# A minibinder against a DUF4391 domain-containing protein

Our target is a DUF4391 domain-containing protein.

Target sequence: MLLNLPETTIYGKKVPKQNFYENPSMTPALKRLFIDQVHSIVWQNKISPFTVNVGTGTYVSEIEIIHIQLNSYDLDKKVLQFIDKTIPYHILFLLEYRNEIQARISFKEESQKAGTFKIGTYYQTDWLSPSQFDLRLEGLSMDSVYENFVYQIAGDRLNFDTDAGKTEPETLKDAVILDGKRQKILNEIAALNNKIDKEKQFNRQTELFSQVKLKRKELEEL

Starting binder: RRRSADSADTPESRAAVEAAIDEVVDHATDPRVVFDAYIRLVGRSGGNTRAILRFIDRLEALGASPDVFWLLLLAEGGDSDPEIRERLLAGIH

The predicted pose of the binder on its target:
Amino acid sequence: MLLNLPETTIYGKKVPKQNFYENPSMTPALKRLFIDQVHSIVWQNKISPFTVNVGTGTYVSEIEIIHIQLNSYDLDKKVLQFIDKTIPYHILFLLEYRNEIQARISFKEESQKAGTFKIGTYYQTDWLSPSQFDLRLEGLSMDSVYENFVYQIAGDRLNFDTDAGKTEPETLKDAVILDGKRQKILNEIAALNNKIDKEKQFNRQTELFSQVKLKRKELEEL
Amino acid sequence: RRRSADSADTPESRAAVEAAIDEVVDHATDPRVVFDAYIRLVGRSGGNTRAILRFIDRLEALGASPDVFWLLLLAEGGDSDPEIRERLLAGIH
Repeated sequence: MLLNLPETTIYGKKVPKQNFYENPSMTPALKRLFIDQVHSIVWQNKISPFTVNVGTGTYVSEIEIIHIQLNSYDLDKKVLQFIDKTIPYHILFLLEYRNEIQARISFKEESQKAGTFKIGTYYQTDWLSPSQFDLRLEGLSMDSVYENFVYQIAGDRLNFDTDAGKTEPETLKDAVILDGKRQKILNEIAALNNKIDKEKQFNRQTELFSQVKLKRKELEEL
Repeated sequence: RRRSADSADTPESRAAVEAAIDEVVDHATDPRVVFDAYIRLVGRSGGNTRAILRFIDRLEALGASPDVFWLLLLAEGGDSDPEIRERLLAGIH
């Protein structure tokens, strides 16, 4: 078993790709991505208070393990977003290609309209061999189990090394917000560095380098 | 603990599942509650066709949206009873 989950969680239902195509919101472009990138889909495990010994959650009722065999290492996130938007449970995706495994998960919150979800950034592990793949079901409630999966999959993105005097985020949501701010600044720095590499005028290079320095200070102060 | 989705098949456990199904089918007024109960209880009932059709009847009576029937189609997978599949496809359009 890829996750060493209790046998009581096994659901094991193959879901033909045709069943996803029956959704009224399926577009020709999205169908093309399923055809090209996805080999097979199995609803592998259902994690809930009825299948494992954990308490009910305030926000998370069940976690579904969806195992996707791919045709290559490539998977457009629009495929996962479609599944996450249309299934009203929290989902942990296990992707498999050539005997390597990658987990992907988004921070998913039910919106104010019941049964609709706000899908955040996808976090992912590296591609790992089965012997290196190690995700643990941990927590006293469904909320904690979900949060612990997110922390494990996100790795360094959400497990901040704290400098002396900095406060770590108190909640998963706050950690995700902080990560978003960090990623925005990092993307801006990368764009500036690319401009520096292409700029030939010394005065313009100096201006861009000063902007990088200010952005790096902003990043450190987060 | 192996019992929640794979309980021993006793008259008492079957009666409890059937009673839970009856409560939902007869009284729930929110299609999402009916759907959540289907997912929880059908896996425990071992795919009882009659029970599944009762949930579908209730969802139809409540005017459930096509996306609810689509979710049931996914939960049934590729080996569903043809009658169930046809009812779900009719709800999806």

The structures and the effects of every mutation came from computational prediction, and none of them was measured.

## Helix 4 and its neighbors

Trial 1 combined R1S, R32F, L71W and L74Q. In the starting binder, Arg1 had no lasting contact and Arg32 grazed the target's Pro88 and Gly115. Leu71 rested on the target's Ile87 and Pro88, while Leu74 nestled among its Val15, Asn19, Phe20, Trp43 and Ile87. The variant was predicted to bind far worse, and could not be placed reliably on the target. A polar glutamine in a largely greasy pocket and a bulky tryptophan beside it were both plausible causes.

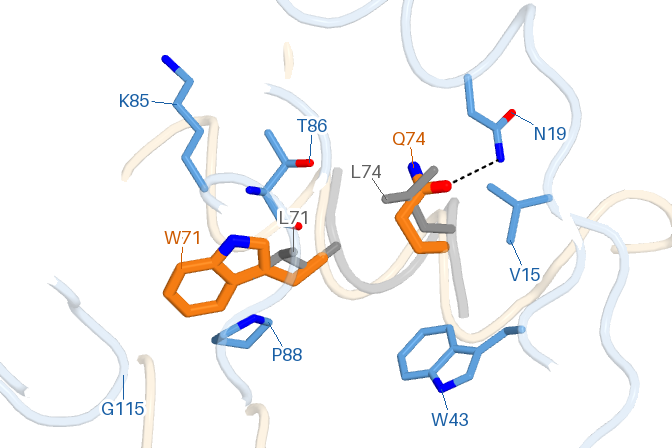
L74Q and L71W near the target's Val15, Asn19, Trp43 and Pro88, with old side chains in gray, new ones in orange and target residues in blue. Dashes in these pictures mark polar contacts in a single prediction; a bond that most other predictions lack is treated as absent in the text.

Trial 2 paired R32Q with L73R, replacing a leucine that lay against the target's Asn19 and Glu22. Predicted affinity decreased. Yet the new contacts looked attractive: Gln32 hydrogen-bonded to the target's Tyr89, and Arg73 made a hydrogen bond to Asn19 and a salt bridge with Glu22. The binder's Gly43 also bonded to the target's Lys13. But binder Gly78 lost its backbone bond to the target's Lys14, and binder Arg85 lost its bond to Asn19, so the gains may not have covered the losses.

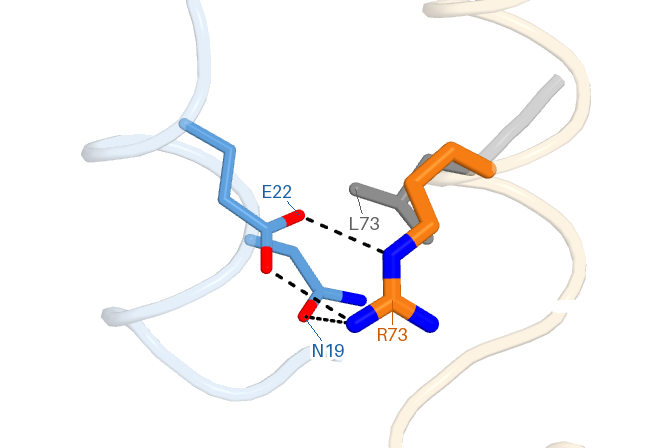
L73R beside the target's Asn19 and Glu22.

## Helix 2 and the surrounding contacts

Trial 3 made a single mutation, V42L, at a helix 2 position with no persistent target contact. It outperformed the starting design in silico and became the baseline. Leu42 made no steady contact either, but the binder's Arg44 gained a hydrogen bond to the backbone of the target's Ile10. Leucine suits a helix better than valine does, so it may have helped by settling the end of helix 2.

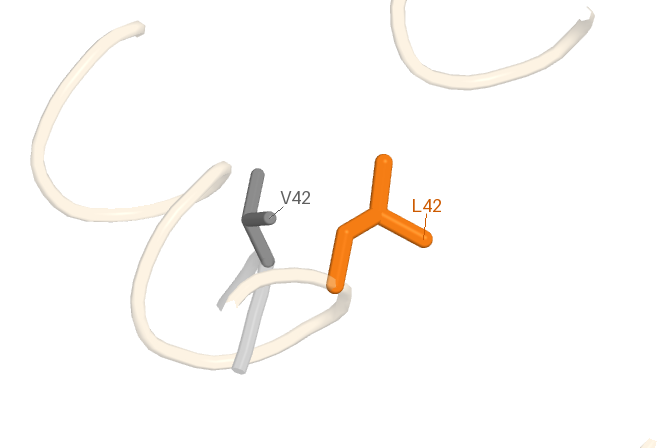
V42L, with no target residue near enough to be drawn.

Trial 4 brought in R32D, L73E, L74Y and R85Q. Arg32 had brushed the target's Pro88, Leu73 had lain against Asn19 and Glu22, Leu74 against Asn19, Phe20 and Ile87, and Arg85 had hydrogen-bonded to Asn19. The set was computed to be strongly unfavorable, with no trustworthy binding mode. Glu73 could have been repelled by the target's Glu22, and tyrosine may have been too large for position 74.

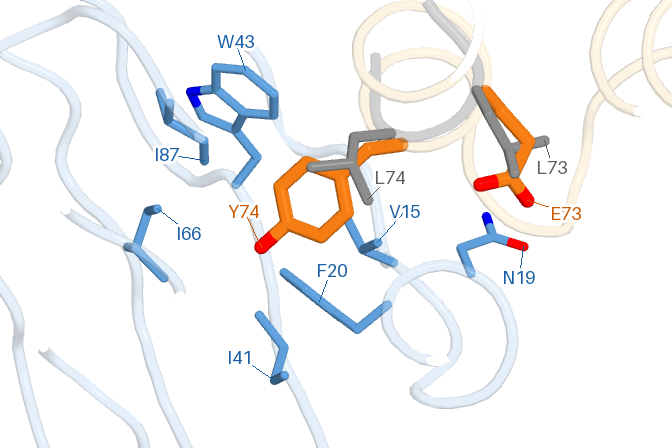
L74Y and L73E, laid onto the earlier design's pose, near the target's Val15, Asn19, Phe20 and Trp43.

Trial 5 tried R2A, R32V, R44K and A75K. Arg2 had no stable contact and Arg32 skimmed the target's Pro88. Arg44 touched the target's Tyr11 and bonded to the Ile10 backbone, and the backbone of Ala75 bonded to Tyr11. These mutations were expected to reduce affinity sharply, and the binder's placement became uncertain. One suspect was Lys75, a long, charged side chain close to the target's own lysines.

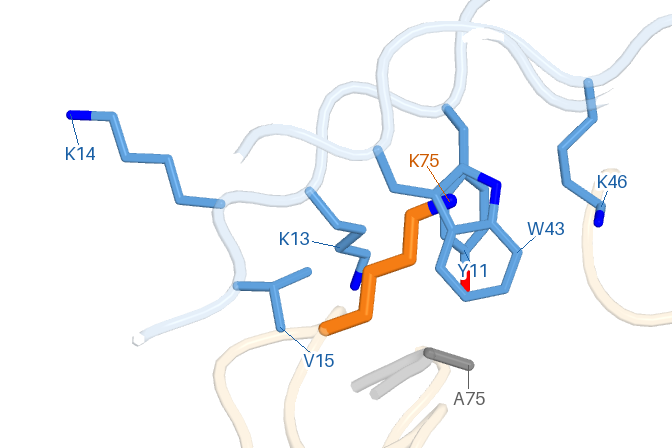
A75K, laid onto the earlier design's pose, among the target's Tyr11, Lys13, Lys14, Trp43 and Lys46.

## The loop at position 78 and the adjoining helices

Trial 6 combined P31I, A61E, G78P and E86A. Of the binder residues replaced, only Gly78 held the target, through a backbone-to-backbone hydrogen bond with Lys14. The variant underperformed badly in silico and yielded no dependable complex. Proline lacks an amide hydrogen and restricts the backbone, so it could have broken that pairing, although it was not tested alone.

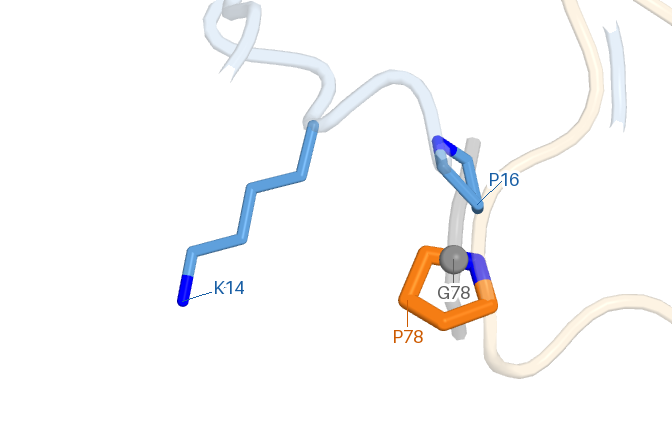
G78P next to the target's Lys14 and Pro16.

Trial 7 changed the same glycine, with V17F, I39M, G43S and G78A. Val17 had no regular target contact, Ile39 leaned on the target's Lys46, and Gly43 lightly touched Tyr11 and Lys13. This design was predicted to bind better, and all four mutations entered the baseline.

Ala78 kept the backbone bond and added packing against the target's Lys14 and Pro16. Met39 reached the target's Trp43, as did the binder's Leu71 and Ala75. Ser43 only grazed Tyr11 and Lys46, and Phe17 stayed out of contact. Closer nonpolar packing may have outweighed the loss of binder Asp36's bond to Tyr89 and binder Arg44's contacts with Ile10 and Tyr11, but no one mutation could be credited.

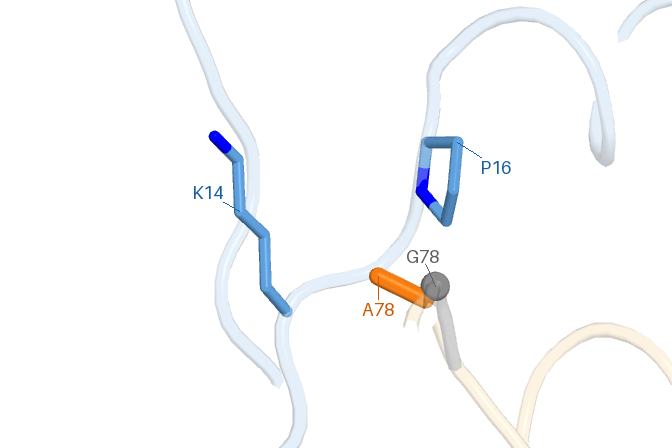
G78A next to the target's Lys14 and Pro16.

Trial 8 introduced L71K, L74Y, A75L and R85F. Leu71 and Ala75 both touched the target's Trp43, with Leu71 also on Ile87 and Pro88, and Ala75 bonded to Tyr11. Leu74 filled its pocket by Val15 and Phe20, and Arg85 bonded to Asn19. Predicted affinity fell steeply, and no reliable arrangement emerged. Adding charge and bulk to this snug face probably kept helix 4 from seating.

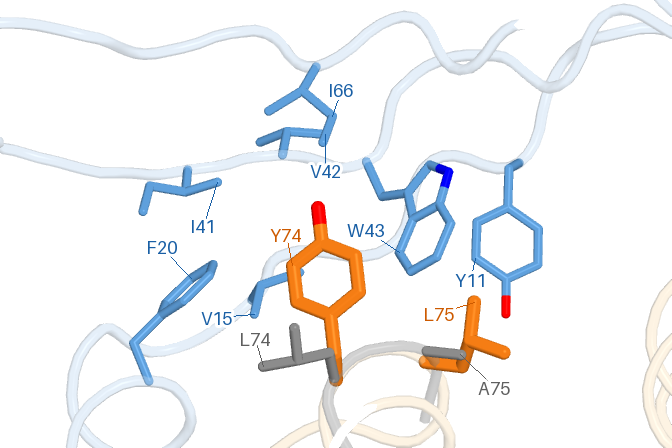
L74Y and A75L, laid onto the earlier design's pose, near the target's Tyr11, Val15, Phe20 and Trp43.

Trial 9 made W70R, L73K, A78R and I92A. Trp70 had bonded to the backbone of the target's Asn19 and spread across Phe20, Glu22, Asn23, Phe82 and Thr86. Leu73 had met Asn19 and Glu22, Ala78 had met Lys14 and Pro16, and Ile92 had covered Pro24. The result was computed to be highly unfavorable, leaving the binding mode unresolved. Losing the broad tryptophan ring was a likely contributor, though three other contacts were altered with it.

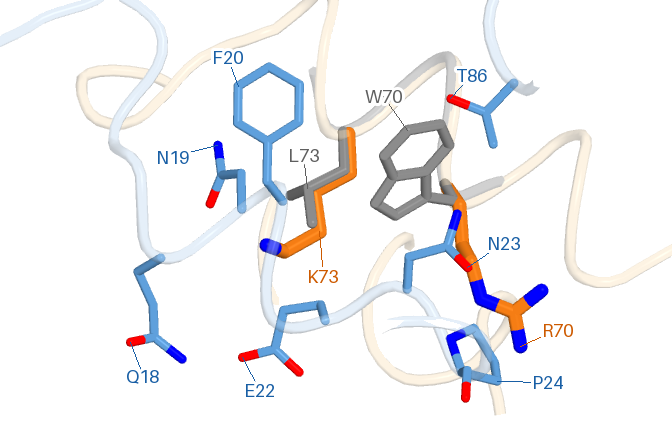
W70R and L73K, laid onto the earlier design's pose, near the target's Asn19, Phe20, Glu22 and Asn23.

## Helix 4 and the binder's periphery

Trial 10 paired P31V with L71A. Pro31 made no consistent contact, whereas Leu71 pressed on the target's Trp43, Ile87 and Pro88. The pair was expected to enhance affinity and was carried into the baseline.

Val31 remained out of contact, Ala71 just brushed the target's Trp43, Thr86 and Pro88, and binder Leu73 lost a backbone bond to Asn19. The gains came on helix 2, where Arg32 bonded to the Pro88 backbone, Phe35 settled against Pro88, and Asp36 recovered its bond to Tyr89. A smaller residue at 71 may have let that helix approach, or replacing the proline may have adjusted it.

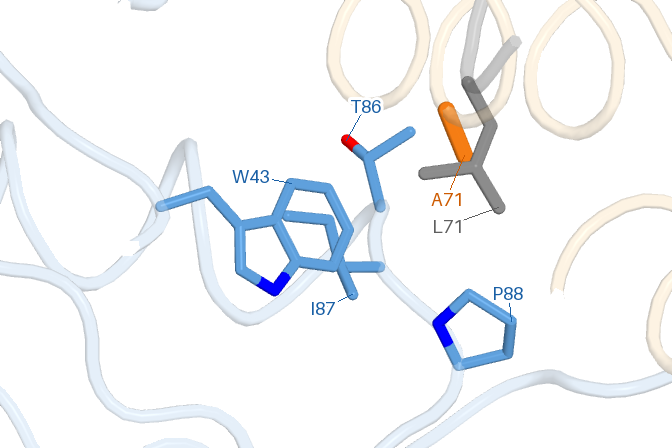
L71A facing the target's Trp43, Thr86, Ile87 and Pro88.

Trial 11 tested S7E and A61E, both at binder positions without steady target contacts. Predicted affinity was essentially unchanged, and the baseline stayed. Neither glutamate engaged the target, which suggested that A61E had not been the main problem in trial 6.

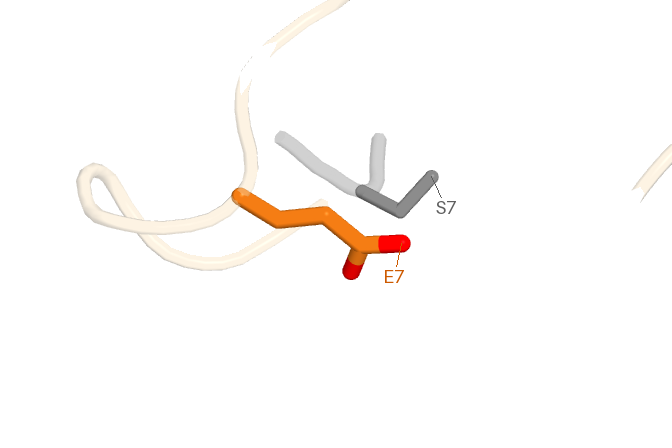
S7E, with the old binder laid onto the new pose and no target residue near enough to be drawn.

Trial 12 made A8P in the binder's N-terminal loop, where the alanine had no lasting hold on the target. The mutation was computed to be neutral and was not kept. Pro8 made no contact either, so stiffening the chain there apparently mattered little.

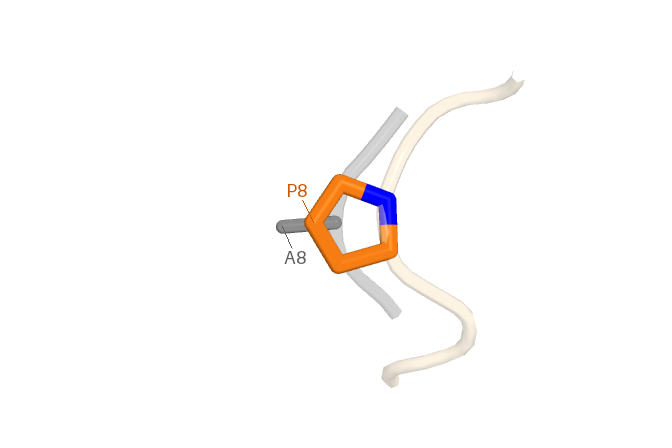
A8P, with no target residue within drawing range.

Trial 13 combined R3Q, A5I, L74F and G77L. Arg3 now bonded to the backbone of the target's Ile10, while Ala5 was free. Leu74 sat among Val15, Asn19, Phe20 and Ile87, and Gly77 skirted Lys14, Pro16 and Asn19. The variant was predicted to bind much worse, with no credible docked structure. Both Phe74 and Leu77 added volume where the chains were already close, so crowding seemed likely.

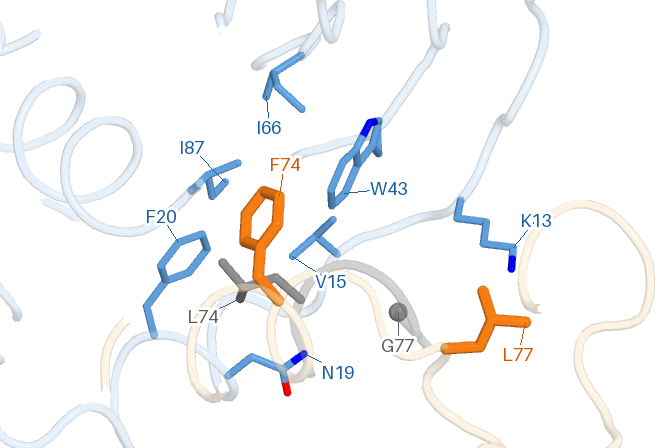
L74F and G77L near the target's Val15, Asn19, Phe20 and Trp43.

## The binder's loops and the pocket at position 74

Trial 14 made A78S, where the alanine paired with the backbone of the target's Lys14 and touched Pro16. It matched the baseline in silico and was not adopted. Ser78 preserved both interactions, suggesting that either small side chain suited this loop.

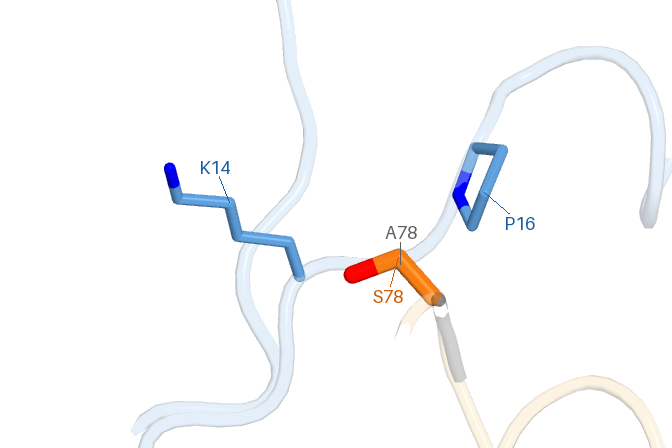
A78S beside the target's Lys14 and Pro16.

Trial 15 tried A5T, at a loop residue with no stable target contact. No real change in affinity was expected, so the baseline stood. Thr5 stayed unengaged. Elsewhere, binder Arg32 gained packing on the target's Pro88 and binder Leu74 lost it on Ile87, with no evident net effect.

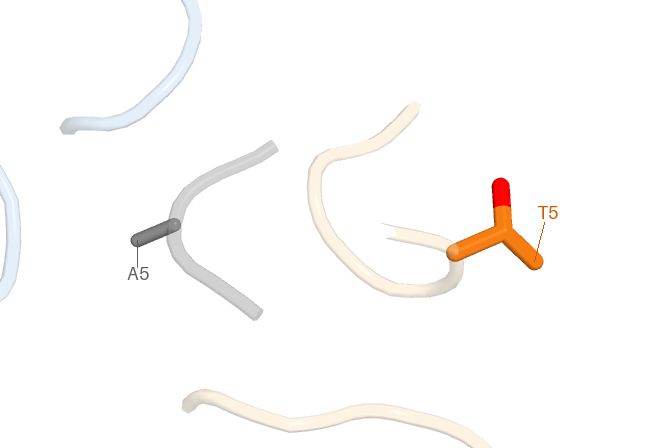
A5T, with the old binder laid onto the new pose and no target residue close enough to appear.

Trial 16 changed position 74 alone, with L74V, shortening the side chain that met the target's Val15, Asn19, Phe20 and Ile87. The variant was predicted to bind about as well, and leucine was retained. Val74 kept Asn19 and Phe20 and picked up Thr86 in place of Val15 and Ile87, while binder Leu73 regained its backbone bond to Asn19. The pocket evidently tolerated a smaller aliphatic group.

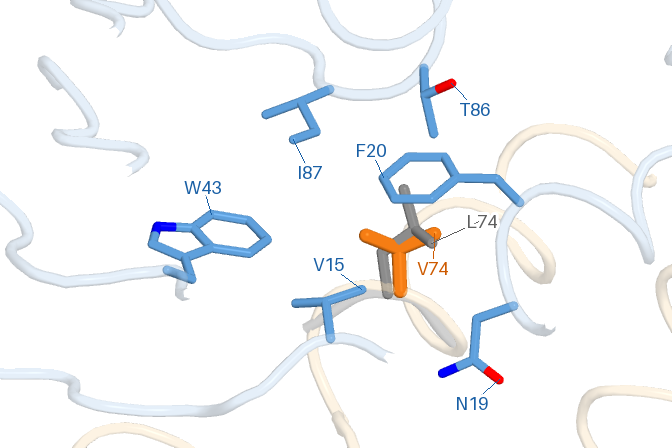
L74V among the target's Val15, Asn19, Phe20, Thr86 and Ile87.

## The face around the target's Trp43 and Tyr89

Trial 17 combined M39I, L42V and S43G, which restored starting residues, with S80P. Met39 had contacted the target's Trp43 and Tyr89, Leu42 now lay on Tyr11, Ser43 grazed Tyr11 and Lys46, and Ser80 was free. Predicted affinity decreased greatly, and the baseline held.

Ile39 kept Tyr89 but traded Trp43 for Lys46. Val42 and Gly43 still reached Tyr11, and Pro80 made no contact. Binder Arg32 and Gly77 even gained contacts, with Tyr89 and Asn19 respectively. These modest shifts did not fully explain so large a drop, and a less stable helix 2 or a strained loop at Pro80 may have contributed.

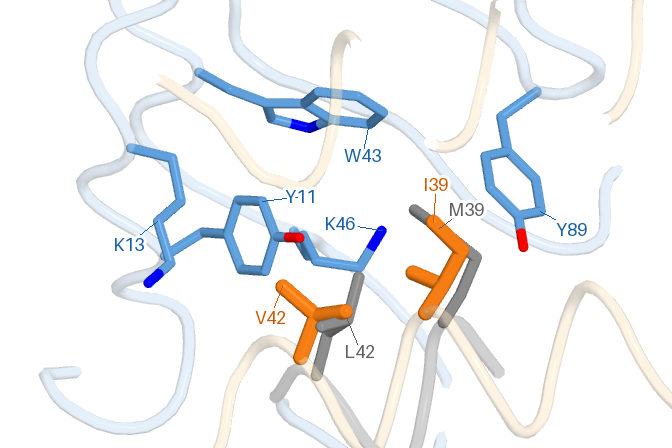
M39I and L42V near the target's Tyr11, Trp43, Lys46 and Tyr89.

Trial 18 made A71Y, replacing an alanine in light contact with the target's Trp43, Thr86 and Pro88. It underperformed the baseline in silico by a wide margin. Tyr71 itself was well connected, lying against Trp43, Ile87, Pro88 and Tyr89 and hydrogen-bonding to Lys46, and the binder's Trp70 and Leu73 gained contacts too. But binder Arg32 lost its bond to Pro88, and Phe35 left both Pro88 and Tyr89. The ring seemed to have won its contacts by displacing helix 2.

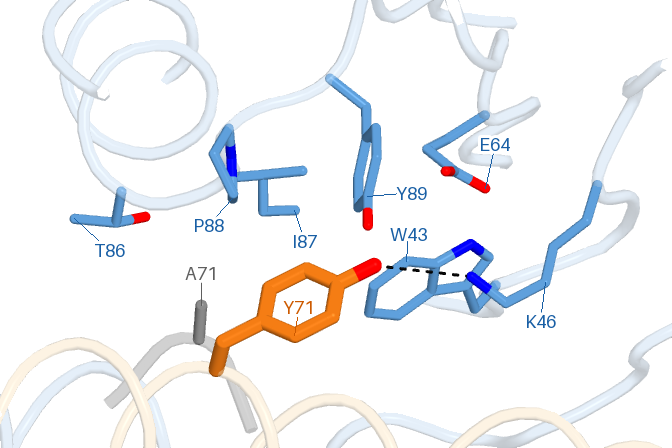
A71Y among the target's Trp43, Lys46, Ile87, Pro88 and Tyr89.

## The interface as a whole

The best design came from trial 10 and carried V17F, P31V, I39M, V42L, G43S, L71A and G78A. It was predicted to bind far better than the starting design, with a confidently modelled interface.

Final binder: RRRSADSADTPESRAAFEAAIDEVVDHATDVRVVFDAYMRLLSRSGGNTRAILRFIDRLEALGASPDVFWALLLAEGADSDPEIRERLLAGIH

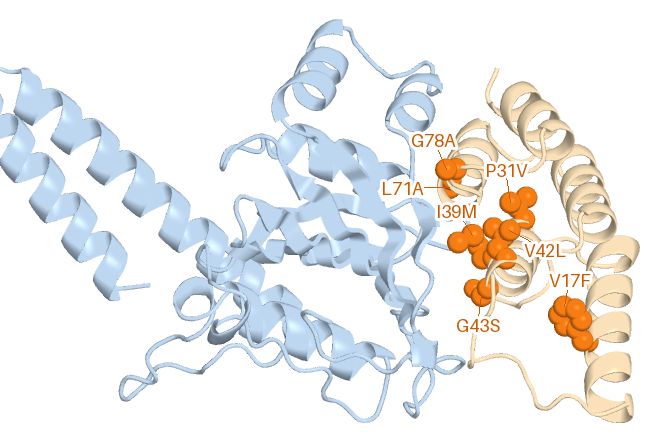
The final complex, with the target in pale blue, the binder in pale orange and side chains that differ from the start as orange spheres.

So what did this target want? The predictions favored a closely fitted, mostly nonpolar helix 4. That meant a broad aromatic, Trp70, over the target's Phe20 and Phe82, Leu73 against Asn19 and Glu22, and leucine or valine at 74. It also meant small side chains at 71 and 75, facing the target's Trp43, and alanine or serine at 78, with the backbone free to pair with Lys14.

On helix 2, the predictions favored Phe35 and Met39 against the target's Pro88, Tyr89 and Trp43, Leu42 by Tyr11, and hydrogen bonds from Arg32 and Asp36. The binder's Arg3, Arg40, Arg85, Leu89 and Ile92 completed the rim, while its positions 5, 7, 8 and 61 tolerated substitution.

The clearest thing to avoid was a large ring at 71. Aromatic or polar residues at 74, charges at 70, 73 or 75, and proline at 78 also accompanied worse predictions, though always alongside other mutations. Above all, the predictions favored side chains that let helices 2 and 4 sit on the target together, even when a larger residue made more contacts of its own.